# Designing a minibinder against bacterial riboflavin synthase

We begin with a 68-residue minibinder of three helices, which the prediction cannot place on its target with any confidence. That target is bacterial riboflavin synthase, the enzyme that completes the synthesis of vitamin B2.

The target sequence: MFTGIIETIGTVRSLKRREEGILLSLEAPTIAGGLSLGESVSVNGACLTVVEATSGQLFSVEAVTETLERTTLASLKVGDRMNLERSLRVGDKLSGHLVLGHVDGTGEVTAIRESGLGKIVTVRVPEELTGYVAFKGSIAVDGVSLTVSGLSRSDVEISIIPHTLKSTIIGSYSVGTKVNIEIDIIARYLESLLVKHEETQDGASRRGLTLDFLKEKW

The starting design: RKEEIKELAKEIHKLLKKLLKSIEKRFGKVKISDLSYYFANGLLTDEEKKIYVEIVELIAELIKLKQQ

Predicted complex (target, then binder):
């Protein structure tokens, strides 16, 4: 698991395509020396496993075909920059929200406007994910934990503070940029309860804690 | 398999009640959909953060079981 607080931006140094995925080598001297084989790293929000950590400046991860199909990783080129976060360790402080590193789909930047020293970025999320996005809710964009500041159908507005623009690849976004989206796992759980409630046929039991739960008396 | 999912849902519900009861002492009524907001903005105590993390871990396990 991750926090969505980016530790560093890495650079793609090599990319080898294989029948079953890609082998990706990233330059990230601030974290590479501390990585172990088999450890998980968030790469633009995709949880990938370290398979080489040889130099203290470079490490390699593998992305399988399913991951490539679900993420922006299929479009990577040498020289591309990536948001990087190591997996949570015992004793780590918890900031942001909890991010699994399981990308739910890709979105697109549809607008960027200035807002003081920061920016407001609009991301169009896939239609099937819109039910999981809420005003003031959490969302992960390229592995960055963000708060929704505006919402209209599939268009999600996010107010980006200057620190986030400087410390993540968000500062380099343009209209048309494709991004990885992970919805908040709490939102997914609530949707699961709504579907489960709708499928229940036992009329006597339906009004119990589940109905009060869904009606927000909780 | 079905029994496992049911037991996870019971534990998640128990922890949610515990967490919401604790938060409501300080903030009044709180929606479950706002929990990630409270966590992200440093509004949870250390004890409440531990409960929140456990809830998220159990939900992740529940979703994994449902996908099998």
């Amino acid at each position: 698991m991750f926090t969505g607080i980016i530790e560093t931006i890495g650079t793609v140094r090599s990319l080898k395509r294989r029948e079953e995925g890609i082998l990706l080598s990233l330059e990230a001297p601030t974290i590479a020396g501390g990585l172990s084989l088999g450890e998980s790293v968030s790469v633009n929000g995709a949880c990938l496993t370290v398979v080489e950590a040889t130099s203290g400046q470079l490490f390699s991860v593998e992305a399988v075909t399913e991951t490539l199909e679900r993420t922006t990783l299929a479009s990577l080129k040498v020289g591309d920059r990536m948001n990087l976060e190591r997996s949570l360790r015992v004793g780590d402080k918890l900031s942001g929200h909890l991010v699994l590193g399981h990308v739910d789909g890709t979105g697109e930047v549809t607008a960027i406007r200035e807002s003081g020293l920061g920016k407001i970025v609009t991301v169009r999320v896939p239609e099937e994910l819109t039910g999981y996005v809420a005003f003031k809710g959490s969302i992960a964009v390229d592995g960055v934990s963000l708060t929704v500041s505006g919402l209209s159908r599939s268009d999600v507005e996010i107010s980006i503070i200057p620190h986030t623009l400087k410390s993540t690849i968000i500062g380099s976004y343009s209209v048309g940029t494709k991004v990885n989206i992970e919805i908040d796992i709490i939102a997914r759980y609530l949707e699961s309860l709504l579907v489960k409630h709708e499928e229940t046929q036992d009329g006597a039991s339906r009004r119990g804690l589940t109905l009060d739960f869904l009606k927000e008396k909780w | 398999r079905k029994e496992e999912i049911k037991e996870l849902a019971k534990e998640i519900h128990k922890l949610l009640k515990k967490l919401l009861k604790s938060i409501e002492k300080r903030f009044g009524k709180v929606k479950i959909s706002d929990l990630s907001y409270y966590f992200a903005n440093g509004l949870l105590t250390d004890e409440e953060k531990k409960i929140y993390v456990e809830i998220v871990e159990l939900i992740a396990e529940l979703i994994k079981l449902k996908q099998q």

Every structure here is computed, and the effect of each mutation is inferred from those computations, with nothing measured. Each round modifies the current lead, our best design so far.

Round 1. We take Ser36Ala, in the binder's second helix. Without a reliable pose, we cannot say what the serine touches. The mutation is predicted to be neutral. Alanine lies against the target's His97, but that small contact apparently does little, and we keep the starting design.

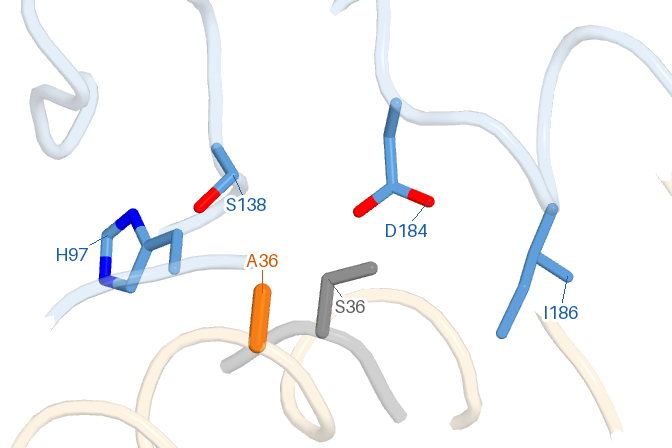
Ser36Ala near the target's His97, Ser138, Asp184 and Ile186, with the old side chain gray, the new one orange and target residues blue. These views use one predicted model apiece and draw its polar contacts as dashes; some don't hold up in repeat predictions, and the text doesn't count them.

Round 2. His13Asp puts a negative charge in the first helix, where the histidine's partners are likewise unknown. The design ranks about the same. Aspartate finds no lasting partner on the target, and we set it aside.

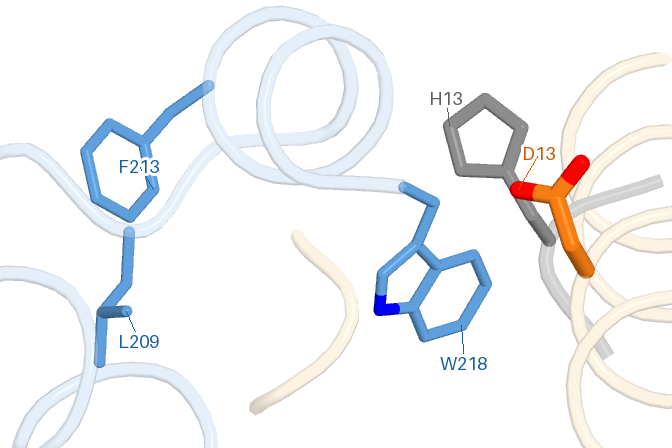
His13Asp with the target's Leu209, Phe213 and Trp218.

Round 3. Next come Lys17Ile in the first helix and Ala60Asp in the third, still with no trustworthy contacts to compare. Predicted affinity is essentially unchanged. Ile17 meets the target's Leu211 and Leu214, while Asp60 lies against its Leu100 and Ile185. A charge among greasy side chains could offset a useful hydrophobic contact, though both mutations may simply do little. Neither is kept.

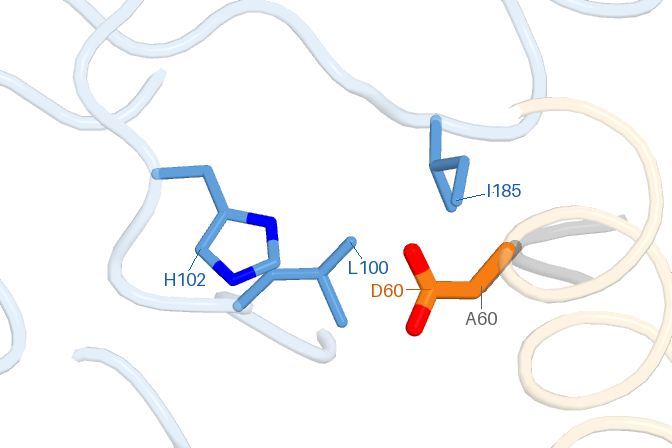
Ala60Asp with the target's Leu100, His102 and Ile185.

Round 4. Ile63Glu replaces a third-helix isoleucine whose surroundings are also uncertain. This design is a better predicted binder and becomes the current lead. Glutamate rests against the target's Arg188. No salt bridge appears at this stage, but a polar side chain plausibly suits that charged neighbor better than isoleucine does.

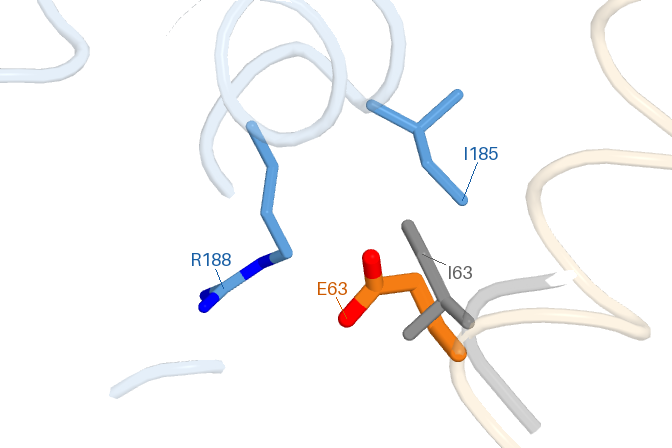
Ile63Glu with the target's Ile185 and Arg188.

Round 5. We combine Ala9Arg with Lys17Ile, both in the first helix. Ala9 just grazes the target's Tyr189, and Lys17 lies along its Leu211, Leu214 and Trp218. Predicted affinity increases, and both are carried forward. Ile17 retains the two leucines, and the binder's Leu16 now reaches Leu214, so a better hydrophobic match is a reasonable guess. Arg9 sits near the target's Lys196, a pairing of like charges that hardly explains a gain. We cannot divide the credit.

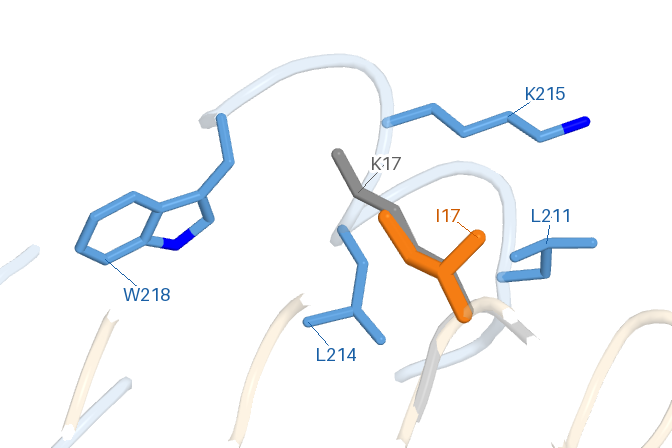
Lys17Ile with the target's Leu211, Leu214, Lys215 and Trp218.

Round 6. Now consider His13Asn. In the current lead, histidine hydrogen-bonds to the backbone of the target's Leu214 and leans on that residue and Trp218. The mutation is predicted to be beneficial, and we keep it. Asparagine hydrogen-bonds to the target's Tyr189 and contacts both that ring and Trp218. The binder's Ile32 also gains Thr210, and its Ser33 bonds to the backbone of Arg207. A compact, uncharged amide may fit this aromatic neighborhood better than histidine or the aspartate tried in the unsettled starting design.

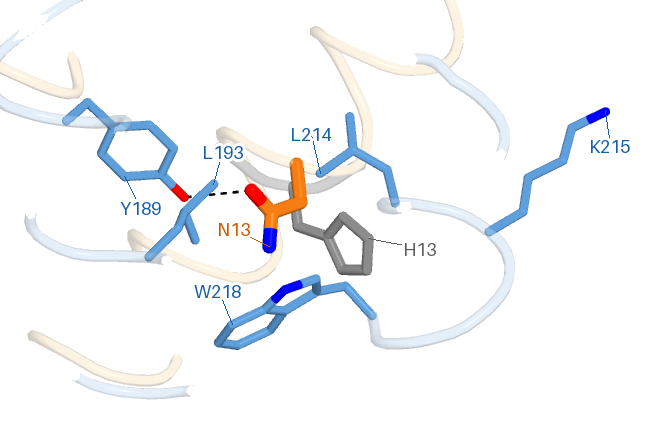
His13Asn with the target's Tyr189, Leu193, Leu214, Lys215 and Trp218.

Round 7. Three neighbors in the second helix change together: Ile32Phe, Ser33Thr and Asp34Glu. Ile32 touches the target's Leu190, Leu209, Thr210 and Leu214, and shares a backbone hydrogen bond with Leu209. Ser33 has its bond to Arg207, and Asp34 has no regular partner. The result ranks higher and takes over as the current lead. Phe32 sits against Leu190, Phe213 and Lys217, its backbone now bonded to Lys217. Thr33 meets Ala134 and Trp218, while Glu34 only brushes Lys136. The binder's Leu20 and Lys31 also reach Lys217, and its Glu24 forms a salt bridge there, as some first-helix contacts fall away. The trio seems to hold the target's C-terminal stretch in a more favorable arrangement, though no single mutation can claim that.

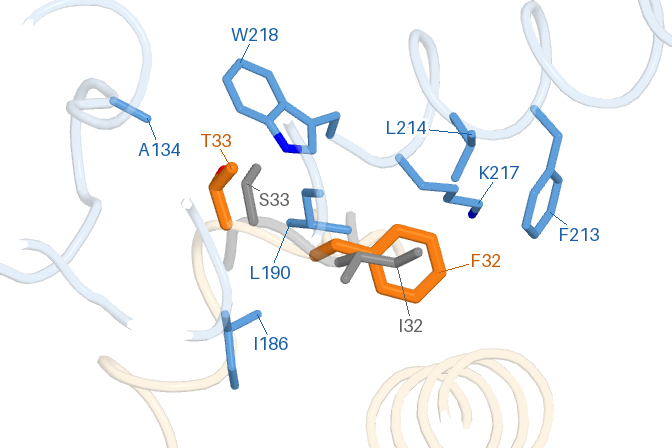
Ile32Phe and Ser33Thr with the target's Ala134, Leu190, Phe213, Lys217 and Trp218.

Round 8. We try Phe32Gln, Ala40Gln and Glu57Met. Phe32 holds the contacts just described, Ala40 nestles against the target's Gly96 with a backbone hydrogen bond, and Glu57 scarcely reaches its Met1. The combination is predicted to bind more weakly, so we discard it. Gln32 retains only Leu190, the Glu24 salt bridge disappears, and Met57 remains marginal. Gln40 makes hydrogen bonds to the target's Ser138, Ser145 and Thr147, but these may not repay what is lost around Phe213 and Lys217.

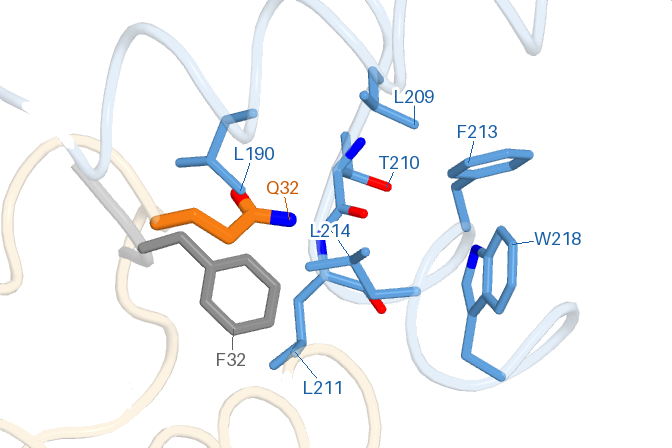
Phe32Gln with the target's Leu190, Leu209, Phe213, Leu214 and Trp218.

Round 9. The mutations are Asn13His, Glu57Arg and Glu63Gln. Asn13 hydrogen-bonds to the target's Tyr189, while Glu57 and Glu63 make only glancing contact with Met1 and Arg188, respectively. Predicted affinity decreases sharply, and the current lead stands. His13 still bonds to Tyr189 and adds Trp218, Arg57 stays peripheral, and Gln63 meets Ile185. The whole pose shifts, however, and the binder's Arg9 loses its backbone hydrogen bond to Tyr189. Histidine is a suspect, given round 6, and that hydrogen bond at position 13 is evidently not enough, but the other mutations may contribute.

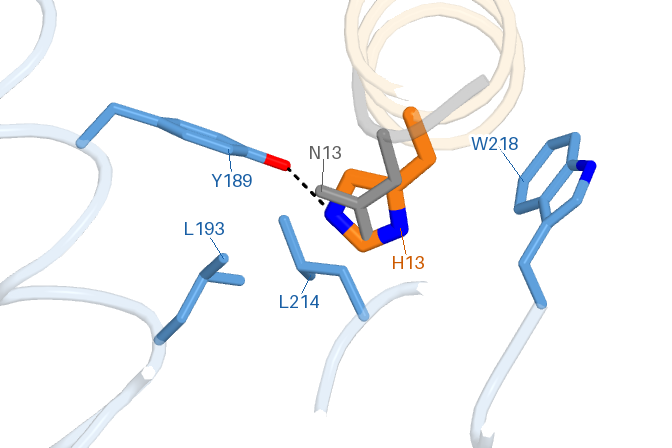
Asn13His with the target's Tyr189, Leu193, Leu214 and Trp218.

Round 10. Here we have Arg9Leu, Phe32Ile and Ala40Val. Arg9 has its bond to the target's Tyr189 and rests against Lys196; Phe32 contacts Leu190, Phe213 and Lys217; Ala40 bonds to Gly96. This is a far poorer predicted binder, and it is dropped. Leu9 touches Tyr189 and Trp218, and Val40 touches Gly96 and His97, but both lose their hydrogen bonds. Ile32 returns to its earlier partners, and the binder's Leu20, Glu24 and Lys31 all release Lys217. Undoing the arrangement from round 7 probably accounts for part of the loss.

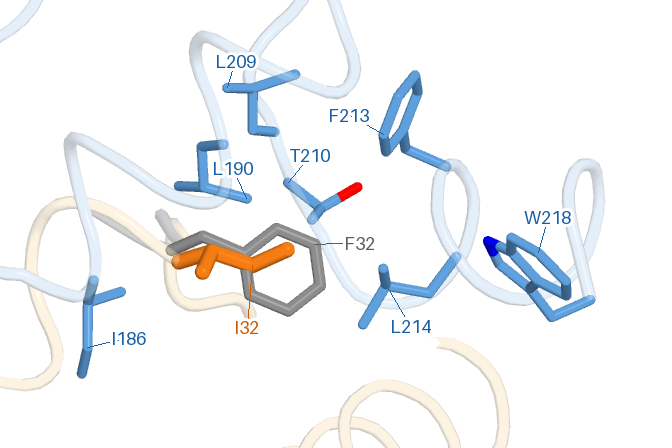
Phe32Ile with the target's Leu190, Leu209, Thr210, Phe213 and Leu214.

Round 11. We pair Tyr37Leu with Glu63Gln. The second-helix tyrosine rests on the target's Thr147, and the glutamate skims Arg188. Together they are predicted to be neutral, and neither is adopted. Leucine preserves the Thr147 contact, and glutamine lies against Ile185. Unless two effects cancel, neither the ring nor the charge is essential here, which makes Gln63 an unlikely sole cause of the drop in round 9.

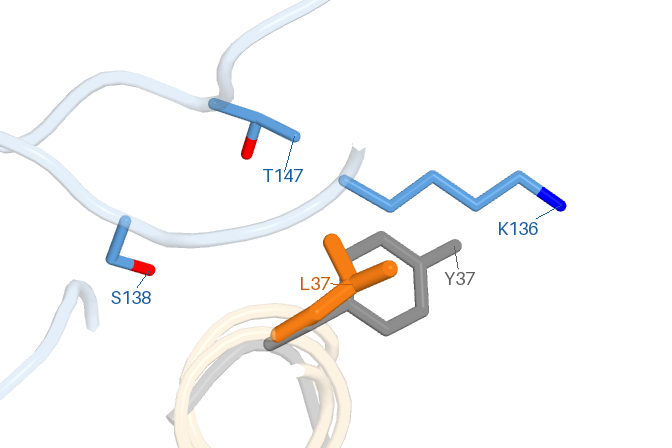
Tyr37Leu with the target's Lys136, Ser138 and Thr147.

Round 12. Take Phe32Asp, Glu57Ile and Ile59Thr. Phe32 occupies its site by the target's Leu190, Phe213 and Lys217, Glu57 is at the fringe near Met1, and Ile59 covers Ile185, Ile186 and Tyr189. The design ranks far lower and is rejected. Asp32 keeps Leu190 but turns to Gly208 and Leu209, and the Glu24 salt bridge breaks. Thr59 gives up Ile186, while Ile57 makes little contact. Putting polar groups into two hydrophobic sites is a likely cost.

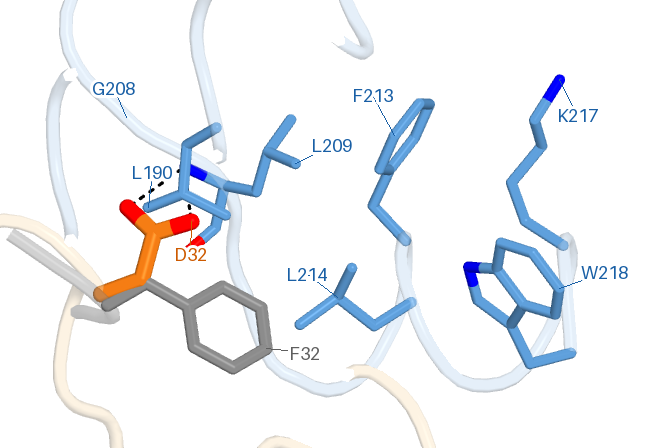
Phe32Asp with the target's Leu190, Gly208, Leu209, Phe213 and Lys217.

Round 13. Lys21Asp reverses a charge in the first helix, where the lysine has no consistent target partner. Predicted affinity holds about level. Aspartate is equally unengaged, as we would expect away from the interface, and the binder's Arg9 slips off Lys196 at no apparent cost. The current lead stays.

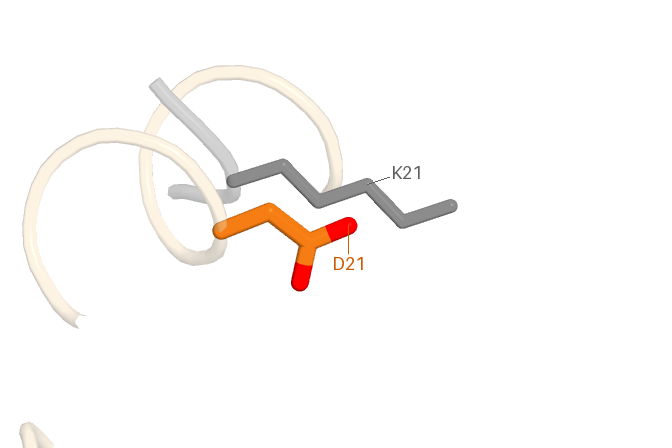
Lys21Asp, with no target residue near enough to draw.

Round 14. We introduce Leu16Phe, Thr33Ser and Lys66Glu. Leu16 leans on the target's Tyr189, Thr33 on Ala134 and Trp218, and Lys66 just reaches Ser192. The set is predicted to be deleterious and is left behind. Phe16 spreads across Ile186, Tyr189 and Leu214, Ser33 makes only faint contacts and loses Trp218, and Glu66 has no partner. The Arg9 bond to Tyr189 and the Glu24 salt bridge both vanish. The larger ring or the missing threonine methyl could be unsettling the target's C-terminal stretch.

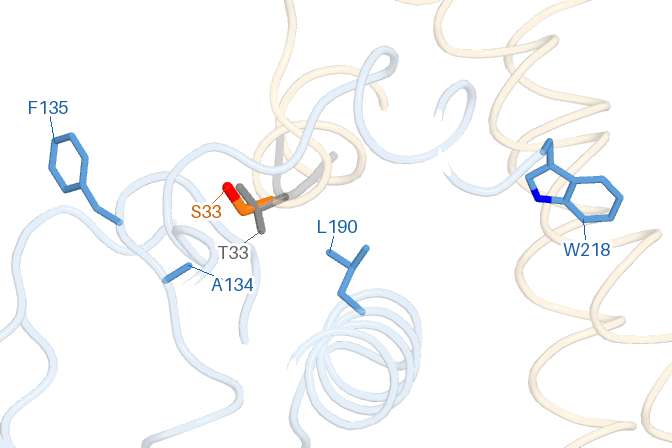
Thr33Ser with the target's Ala134, Phe135, Leu190 and Trp218.

Round 15. Now come Leu20Ser and Lys66Leu. Leu20 presses against the target's Lys217, and Lys66 has its slight contact with Ser192. This pair is predicted to bind more tightly, giving us a new current lead. Ser20 hardly reaches Lys217 and Leu66 has no stable contact, so the explanation seems indirect. The binder's Val30 gains a backbone hydrogen bond to Lys217, and its Glu63 now contacts Ile185 and forms a salt bridge with Arg188. Serine may make room for Lys217, or removing Lys66 may free Glu63; we cannot separate the two.

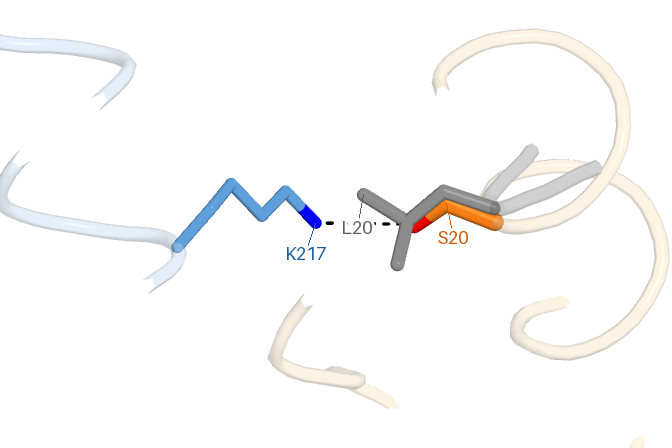
Leu20Ser with the target's Lys217.

Round 16. Ala60Tyr enlarges a third-helix residue that lightly touches the target's Ile185. The ranking hardly moves. Tyrosine reaches the target's Leu100 and His102, but the added contact brings no predicted benefit, and we keep alanine.

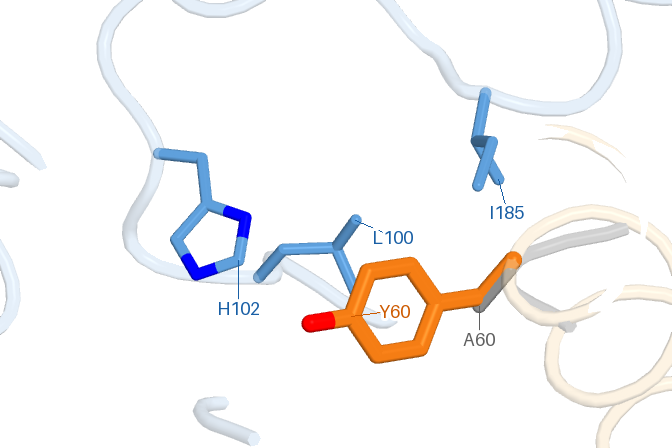
Ala60Tyr with the target's Leu100, His102 and Ile185.

The best design overall comes from round 15. It carries Ala9Arg, His13Asn, Lys17Ile, Leu20Ser, Ile32Phe, Ser33Thr, Asp34Glu, Ile63Glu and Lys66Leu, ranks far above the start, and has a confidently predicted interface.

Its sequence: RKEEIKELRKEINKLLIKLSKSIEKRFGKVKFTELSYYFANGLLTDEEKKIYVEIVELIAELEKLLQQ

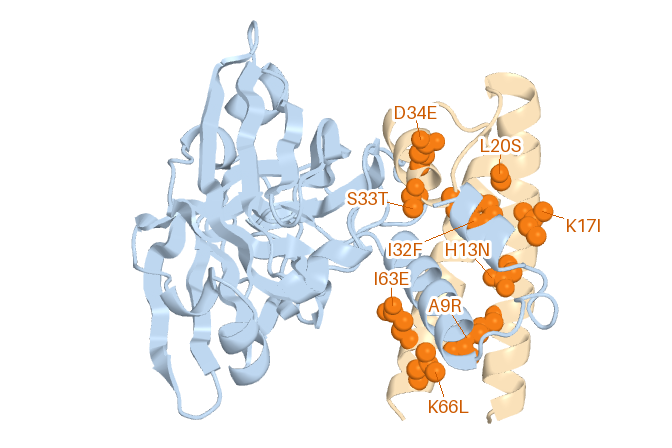
The final complex, with the target pale blue, the binder pale orange and side chains that differ from the start as orange spheres.

So what does this target want? The predictions favor hydrophobic cover for its helix bearing Ile185, Ile186 and Tyr189, supplied by the binder's Ile12, Leu16, Ile55, Val56, Ile59 and Leu62. Beside these, they favor a small amide at position 13, bonded to Tyr189, and a polar residue at 63, where glutamate pairs with Arg188. The binder's Phe39, Ala40, Tyr52 and Val53 cover the target loop from Leu94 to Leu98, although only Ala40 among them is varied.

At the target's C-terminal stretch, the predictions favor an aromatic residue at binder position 32 against Leu190 and Phe213, together with threonine at 33 against Trp218 and a hydrophobic residue at 17. The target's Lys217 is held by backbone hydrogen bonds and the binder's Glu24, and its Glu216 pairs with the binder's Lys29.

The predictions disfavor histidine at 13, and combinations that replace Phe32, shrink Thr33, enlarge Leu16 or Ala40, or make Ile59 polar, though the blame within each combination is uncertain. Changes at 21, 37 and 60 appear to offer little. Above all, they discourage adding contacts at the expense of the hold on Tyr189 and Lys217.